Substitutions in a minibinder for a Bordetella LprI-like protein

The target was the lysozyme inhibitor LprI-like N-terminal domain-containing protein from unclassified Bordetella, or possibly one domain of it.

Target sequence: MTGMACGATDARAAGCAKPRSAFDQVYCSGNMFSQTNHDLNTAYADLRKHMKPSQQEMLRKGQKAWIRKREEQCSIEKPDGYYVNLDCAVSLTQERLSFIKERERECKRGGCEDSQLGG

Starting binder: QEEEEEEYELDINGKKILIIPPVDEDDKDGPDYLVIFAIDDNGKFNSKKLTKKERRKAILIFLKLLKGGGKKKVKVEEDEEALLFLLDDDDD

The two are predicted to dock like this:
């Protein structure tokens, strides 16, 4: 047991692979969402550094639209409460993170395409 | 495990907001739903009293409590809301 033994093998990390209670599931998914969202923030800020102001504005509008889509897809308002699917939020955020990182790679190579910055 | 033990009660704009893990009665599609609702003075649930900003703020407070803010109170700044959604420049 050598690979993740230093700090990643604690019960918290291991217990999140298959949580057995609703509390454990929300705890694990919430922490993943928080971390993935932070990674997205960092990648988004890094991407903007390679862009002209007009491209930054297009990216900002696209990001805001994506945030609204994440809200719409991952949450449901019901008469008894507002339901947020945290695994859905994590998955969409991971996809957006990949999208943003791919755009940064392209911009670094001189290929910033305005038509993709909104998407 | 009892739902009451793991409930989070917040105060946002003078509204009492309860955040609980979903009750897994027979849920096959999404056992990790987080449920957010306002509680009126009579102790009744009323999700229609929550604006989108309030729901987002409740989510942010919950995430901060998970990260070991550890305290009974958690303050959410406007830039933290933008950080969750990456956009602090609109502030709508």
């Amino acid at each position: 047991m050598t690979g993740m033994a230093c700090g990643a093998t604690d019960a918290r990390a291991a217990g999140c692979a298959k949580p057995r209670s609703a509390f454990d599931q929300v705890y694990c998914s919430g922490n993943m969402f928080s971390q993935t969202n932070h990674d997205l923030n960092t990648a988004y800020a890094d991407l903007r550094k390679h862009m002209k102001p007009s491209q930054q504005e297009m990216l900002r509008k696209g990001q805001k639209a994506w945030i609204r889509k994440r809200e719409e897809q991952c949450s449901i308002e019901k008469p008894d409460g507002y339901y947020v699917n945290l695994d859905c939020a994590v998955s969409l955020t991971q996809e957006r993170l990949s999208f943003i990182k791919e755009r940064e790679r392209e911009c670094k190579r001189g290929g910033c395409e305005d038509s993709q910055l909104g998407g | 495990q009892e739902e009451e033990e793991e409930e989070y009660e917040l105060d946002i704009n003078g509204k009492k907001i309860l955040i609980i893990p979903p009750v897994d009665e027979d849920d096959k599609d999404g056992p990790d739903y987080l449920v957010i609702f306002a509680i009126d003075d009579n102790g009744k649930f009323n999700s229609k009293k929550l604006t989108k900003k309030e729901r987002r703020k409740a989510i942010l407070i919950f995430l901060k409590l998970l990260k070991g803010g550890g305290k009974k109170k958690v303050k959410v700044e406007e830039d933290e809301e933008a950080l969750l959604f990456l956009l602090d420049d609109d502030d709508d």

All structures and binding effects described here were computed, not measured.

With P31W/D90E built into the starting binder, the target was predicted to find it a looser partner. Both positions lay in binder loops: Pro31 had grazed the target's Gln25, and Asp90 had formed a salt bridge with its Lys64. The variant could not be placed reliably, so its contacts were unknown. The starting binder remained the best design so far.

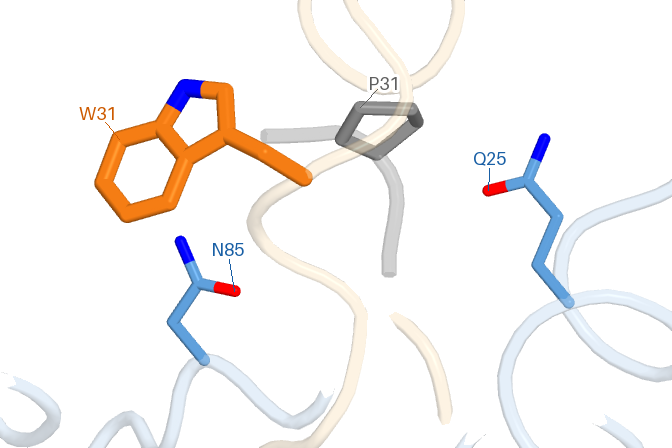
P31W overlaid on the earlier pose near target Gln25 and Asn85, with the old side chain gray, the new one orange and target residues blue. Each close-up shows one of several predicted models, with close polar atoms joined by dashes; the description keeps to bonds found in a majority of the models.

The predicted effect of L34V/F85V on binding was negative. The binder's strand residue Leu34 had hydrogen-bonded, backbone to backbone, with target Val84 and rested against Leu86, while its helical Phe85 met target Ile67. Shorter side chains may have lost hydrophobic contact, but the variant's position was too uncertain to tell. Neither substitution was kept.

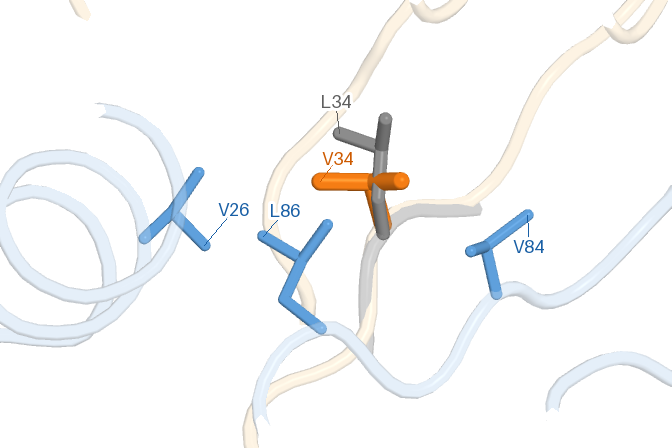
L34V with target Val26, Val84 and Leu86.

I'd call D32H/I36K/F37Q/F85M a predicted loser for binding. Binder Asp32, in a loop, had hydrogen-bonded to target Gln25 and Ser29, and Phe85 had touched Ile67. Binder Ile36 and Phe37 had lain along the target's strand at Tyr82 and Gly81, where polar replacements may fit poorly. No dependable complex emerged, and the set was dropped.

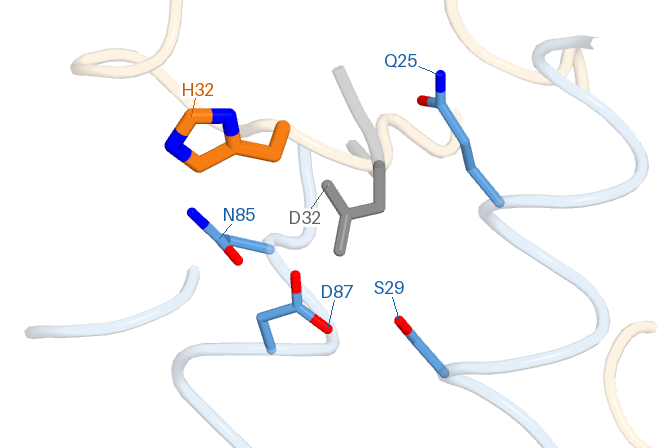
D32H with target Gln25, Ser29, Asn85 and Asp87.

The D32V variant, set against the starting design, was a stronger binder in the prediction. Asp32 had sat close to the target's Asp87, a like charge. Valine gave up the hydrogen bonds to target Gln25 and Ser29 and nestled against Ala22 and Gln25, while binder Tyr33 reached target Ile76. Relief of repulsion and added nonpolar contact probably outweighed the lost bonds. This became the best design so far.

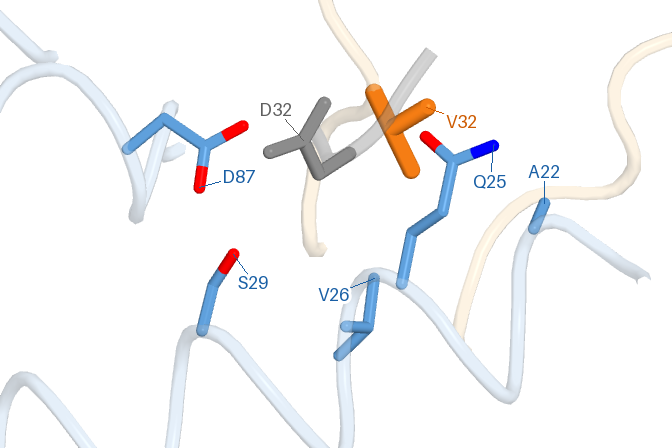
D32V with target Ala22, Gln25, Val26, Ser29 and Asp87.

Adding L50I/R56K was predicted to leave the target an essentially unchanged partner. Binder loop position 50 made no lasting contact either way. On the binder's first helix, Lys56 preserved Arg56's salt bridge to target Glu71, suggesting that either positive side chain would serve. The pair was not carried forward.

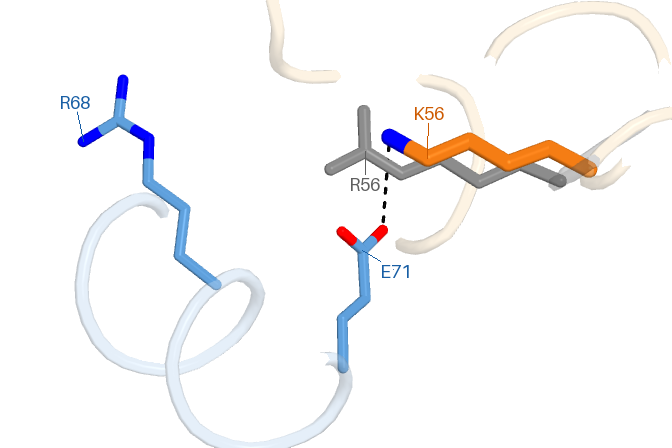
R56K with target Arg68 and Glu71.

The computed effect of I59M/L66M/K67P/D88E on binding was negative. On the binder's first helix, Met59 touched target Phe33 where Ile59 had touched Val84. In the following loop, Met66 kept target Tyr27 and Gly30 and added Asn31, and Pro67 only brushed Asn31. Binder Glu88 lost Asp88's faint contact with target Lys64. With other contacts both gained and lost, no single cause stood out, and the set was discarded.

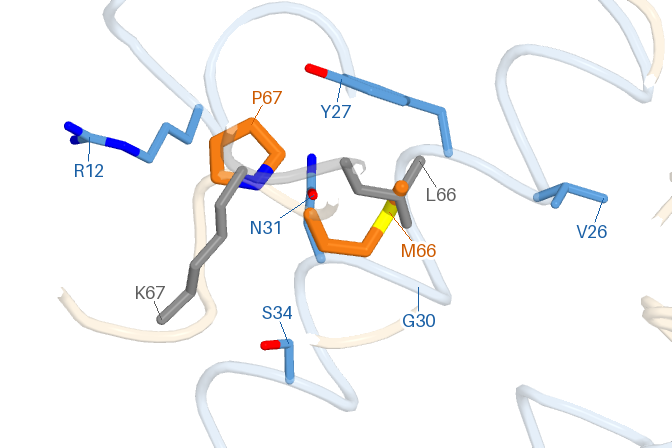
L66M and K67P with target Tyr27, Gly30, Asn31 and Ser34.

I'd call L63R/D91Q a loser for predicted binding, by a large margin. The binder's helical Leu63 had fitted against target Gly30, Phe33 and Ser34, and its tail residue Asp91 had paired with Lys64. A long, charged arginine may have crowded that helix face, and glutamine cannot form a salt bridge. Without a credible pose, neither explanation could be checked, and the pair was dropped.

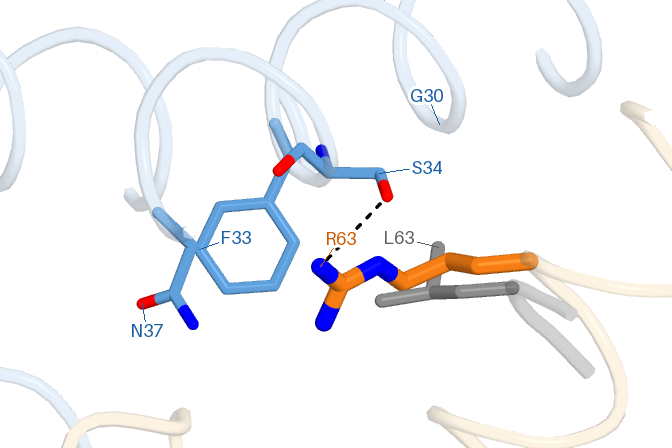
L63R with target Gly30, Phe33, Ser34 and Asn37.

The E4M/V23Y variant was modelled as roughly equivalent in binding to the best design so far. Met4 gave a binder loop new contact with target Phe23, and binder Tyr23 leaned on Ala22, which valine had only skimmed. This extra contact brought no evident benefit, and neither substitution was retained.

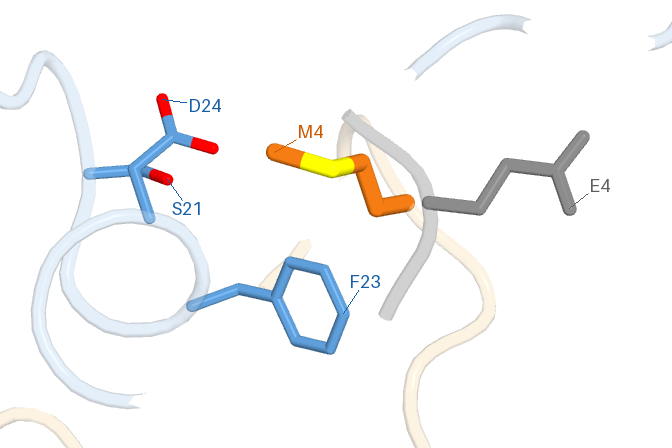
E4M with target Ser21, Phe23 and Asp24.

With V23K/L63A in the binder, the target was expected to find it a tighter partner. Binder Lys23 only grazed target Ala22 and Phe23, and Ala63 kept just Ser34 from leucine's contacts. However, the binder shifted, bringing its Pro22 onto target Ala22 and its Leu60 onto Phe33. A small residue at 63 may have let the helices settle together, though the substitutions were not tested separately. Both entered the best design so far.

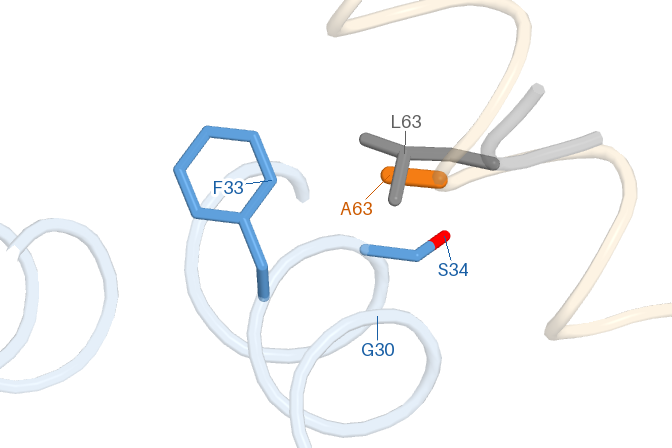
L63A with target Gly30, Phe33 and Ser34.

The modelled effect of P21L/R55K/L66Y on binding was positive. The binder's strand residue Leu21 and loop residue Tyr66 each added target Val26 to their existing contacts, Phe23 and Tyr27 respectively. Binder Lys55 preserved the salt bridge to target Glu77 and the contact with Tyr82. Fuller coverage of this hydrophobic patch plausibly helped, even as binder Val32 left target Ala22 and Gln25. All three were carried forward.

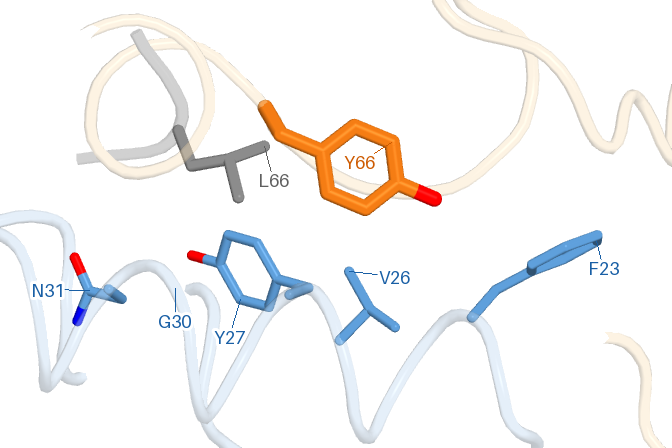
L66Y with target Phe23, Val26, Tyr27, Gly30 and Asn31.

I'd call Y66R about neutral for predicted binding. Binder Arg66 lost tyrosine's hold on target Val26 and merely brushed Tyr27 and Asn31, but the binder's Tyr8 and Leu21 now met Tyr27. They may have compensated, so an aromatic ring at 66 did not appear essential. Tyr66 stayed.

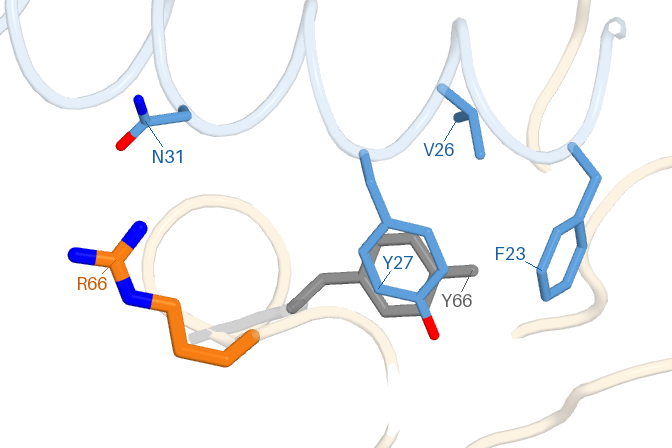
Y66R with target Phe23, Val26, Tyr27 and Asn31.

The E3P variant, set against the best design so far, was predicted to bind far more weakly. Neither residue at this binder loop position had sustained contact with the target. Yet binder Leu21 lost target Val26, Leu34 lost Leu86, and Asp24 lost its hydrogen bond to Ala22's backbone. Proline restricts the backbone and may have acted indirectly, but local contacts offered no explanation. Glu3 stayed.

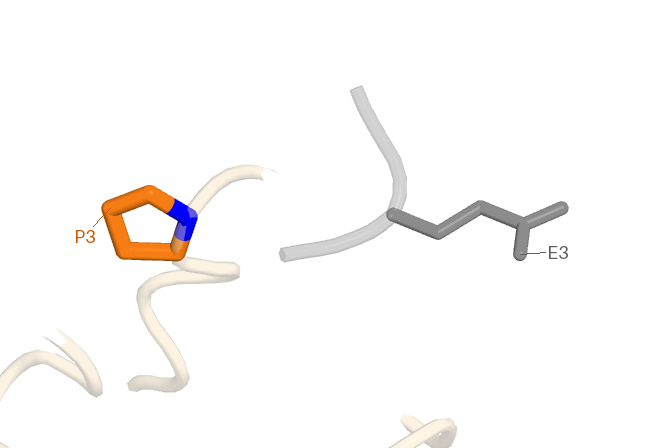
E3P, with the old binder overlaid on the new pose and no target residue near enough to draw.

With L34A alone, the target was predicted to find the binder a much looser partner. Binder Ala34 kept the backbone hydrogen bond to target Val84 but lost leucine's side-chain contacts with Val26 and Leu86. In this pose, leucine apparently filled a hydrophobic space that a methyl group could not, so it was retained.

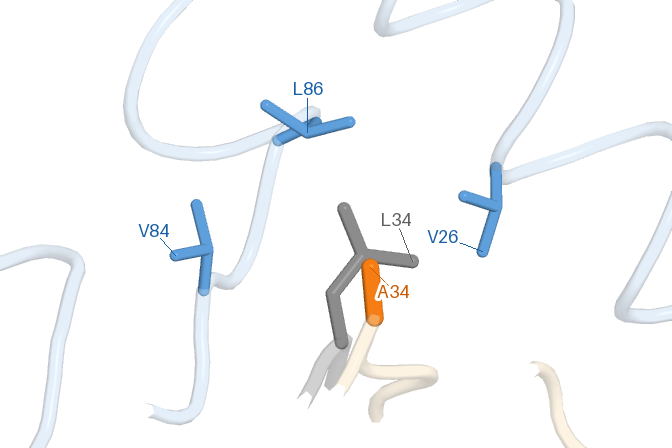
L34A with target Val26, Val84 and Leu86.

The expected effect of L34A/F85D on binding was strongly negative. Binder Ala34 again lost target Val26 and Leu86, while position 85 had no persistent contact before or after. A new salt bridge from binder Asp91 to target Arg68 did not rescue the design. The previous step suggested that L34A could account for the loss, and the pair was dropped.

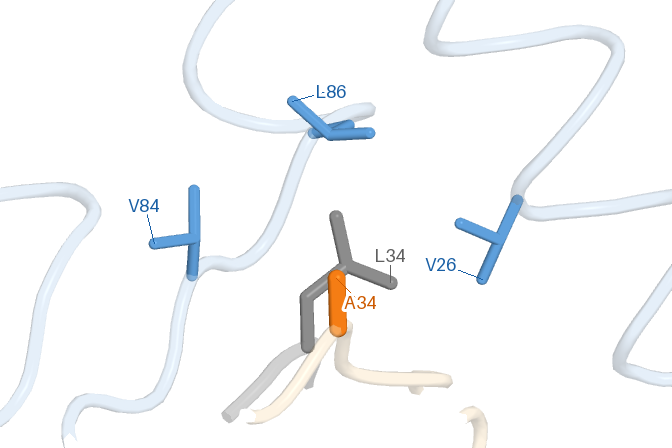
L34A, in the variant with F85D, beside target Val26, Val84 and Leu86.

I'd call P22K/L34A/L60E/L65V a predicted winner for binding. The binder shifted, and its Ala34 now touched target Leu86 while keeping the bond to Val84. On the binder's first helix, Glu60 replaced leucine's contacts with target Phe33 and Asn37 with hydrogen bonds to Asn37 and Asn41, whose amides suit a carboxylate. Binder Lys22 left proline's place against target Ala22 and Val26, and binder Lys23 met Ala22 and hydrogen-bonded to Gln25. Binder Val65, like leucine before it, made no regular contact. The new pose seemingly accommodated alanine at 34, but no substitution could be credited alone. All four entered the best design so far.

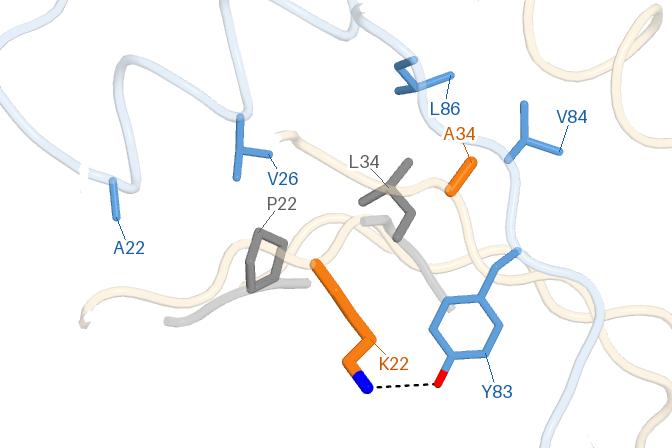
L34A and P22K with target Ala22, Val26, Tyr83, Val84 and Leu86.

The I12V/A82V variant was computed to bind about as well as the best design so far. Binder strand position 12 had no stable target contact either way. Loop residue Val82 lost alanine's glancing touch on target Asn41, and binder Leu86 left target Tyr44, apparently at little cost. The pair was not kept.

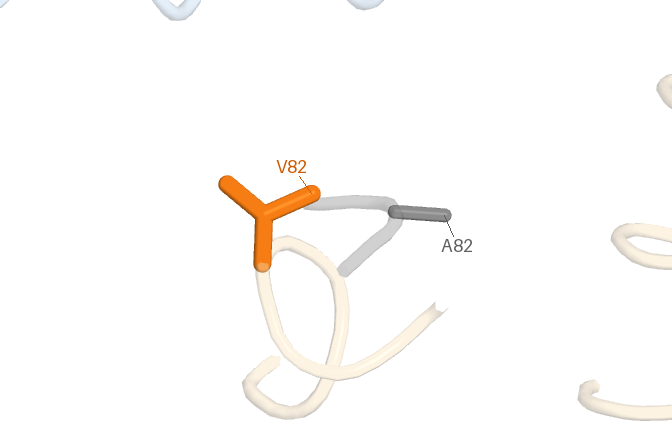
A82V, with the old binder overlaid on the new pose and no target residue near enough to draw.

The best design overall combined D32V, V23K/L63A, P21L/R55K/L66Y and P22K/L34A/L60E/L65V. It was predicted to bind far better than the start, with a confidently modelled interface.

Final binder: QEEEEEEYELDINGKKILIILKKDEDDKDGPVYAVIFAIDDNGKFNSKKLTKKEKRKAIEIFAKVYKGGGKKKVKVEEDEEALLFLLDDDDD

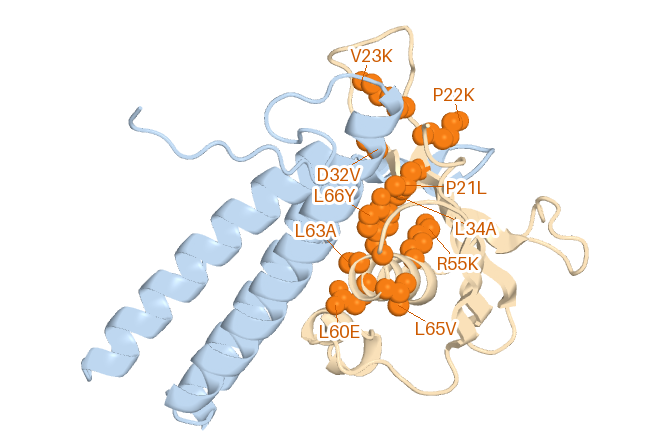
The whole final complex, with the target pale blue, the binder pale orange and side chains differing from the start as orange spheres.

The predictions favored a binder strand at positions 33 to 36, with nonpolar or aromatic side chains, paired through its backbone with target Tyr82 and Val84. They also favored hydrophobic cover for target Val26, Phe33 and Leu86, supplied by binder Leu21, Val32, Ile59 and Phe62. Positive residues at binder 55 and 56 complemented target Glu77 and Glu71, and the acidic tail met target Arg60 and Arg68. A small residue at binder 63 and a hydrogen-bond acceptor at 60 appeared to suit the target's helix, although each arrived with other substitutions.

The predictions argued against aspartate at binder 32 near target Asp87, proline at 3 and, less certainly, arginine at 63. Position 34 depended on context: shortening leucine to alanine was costly alone, and was tolerated only when accompanying substitutions came with a shifted pose.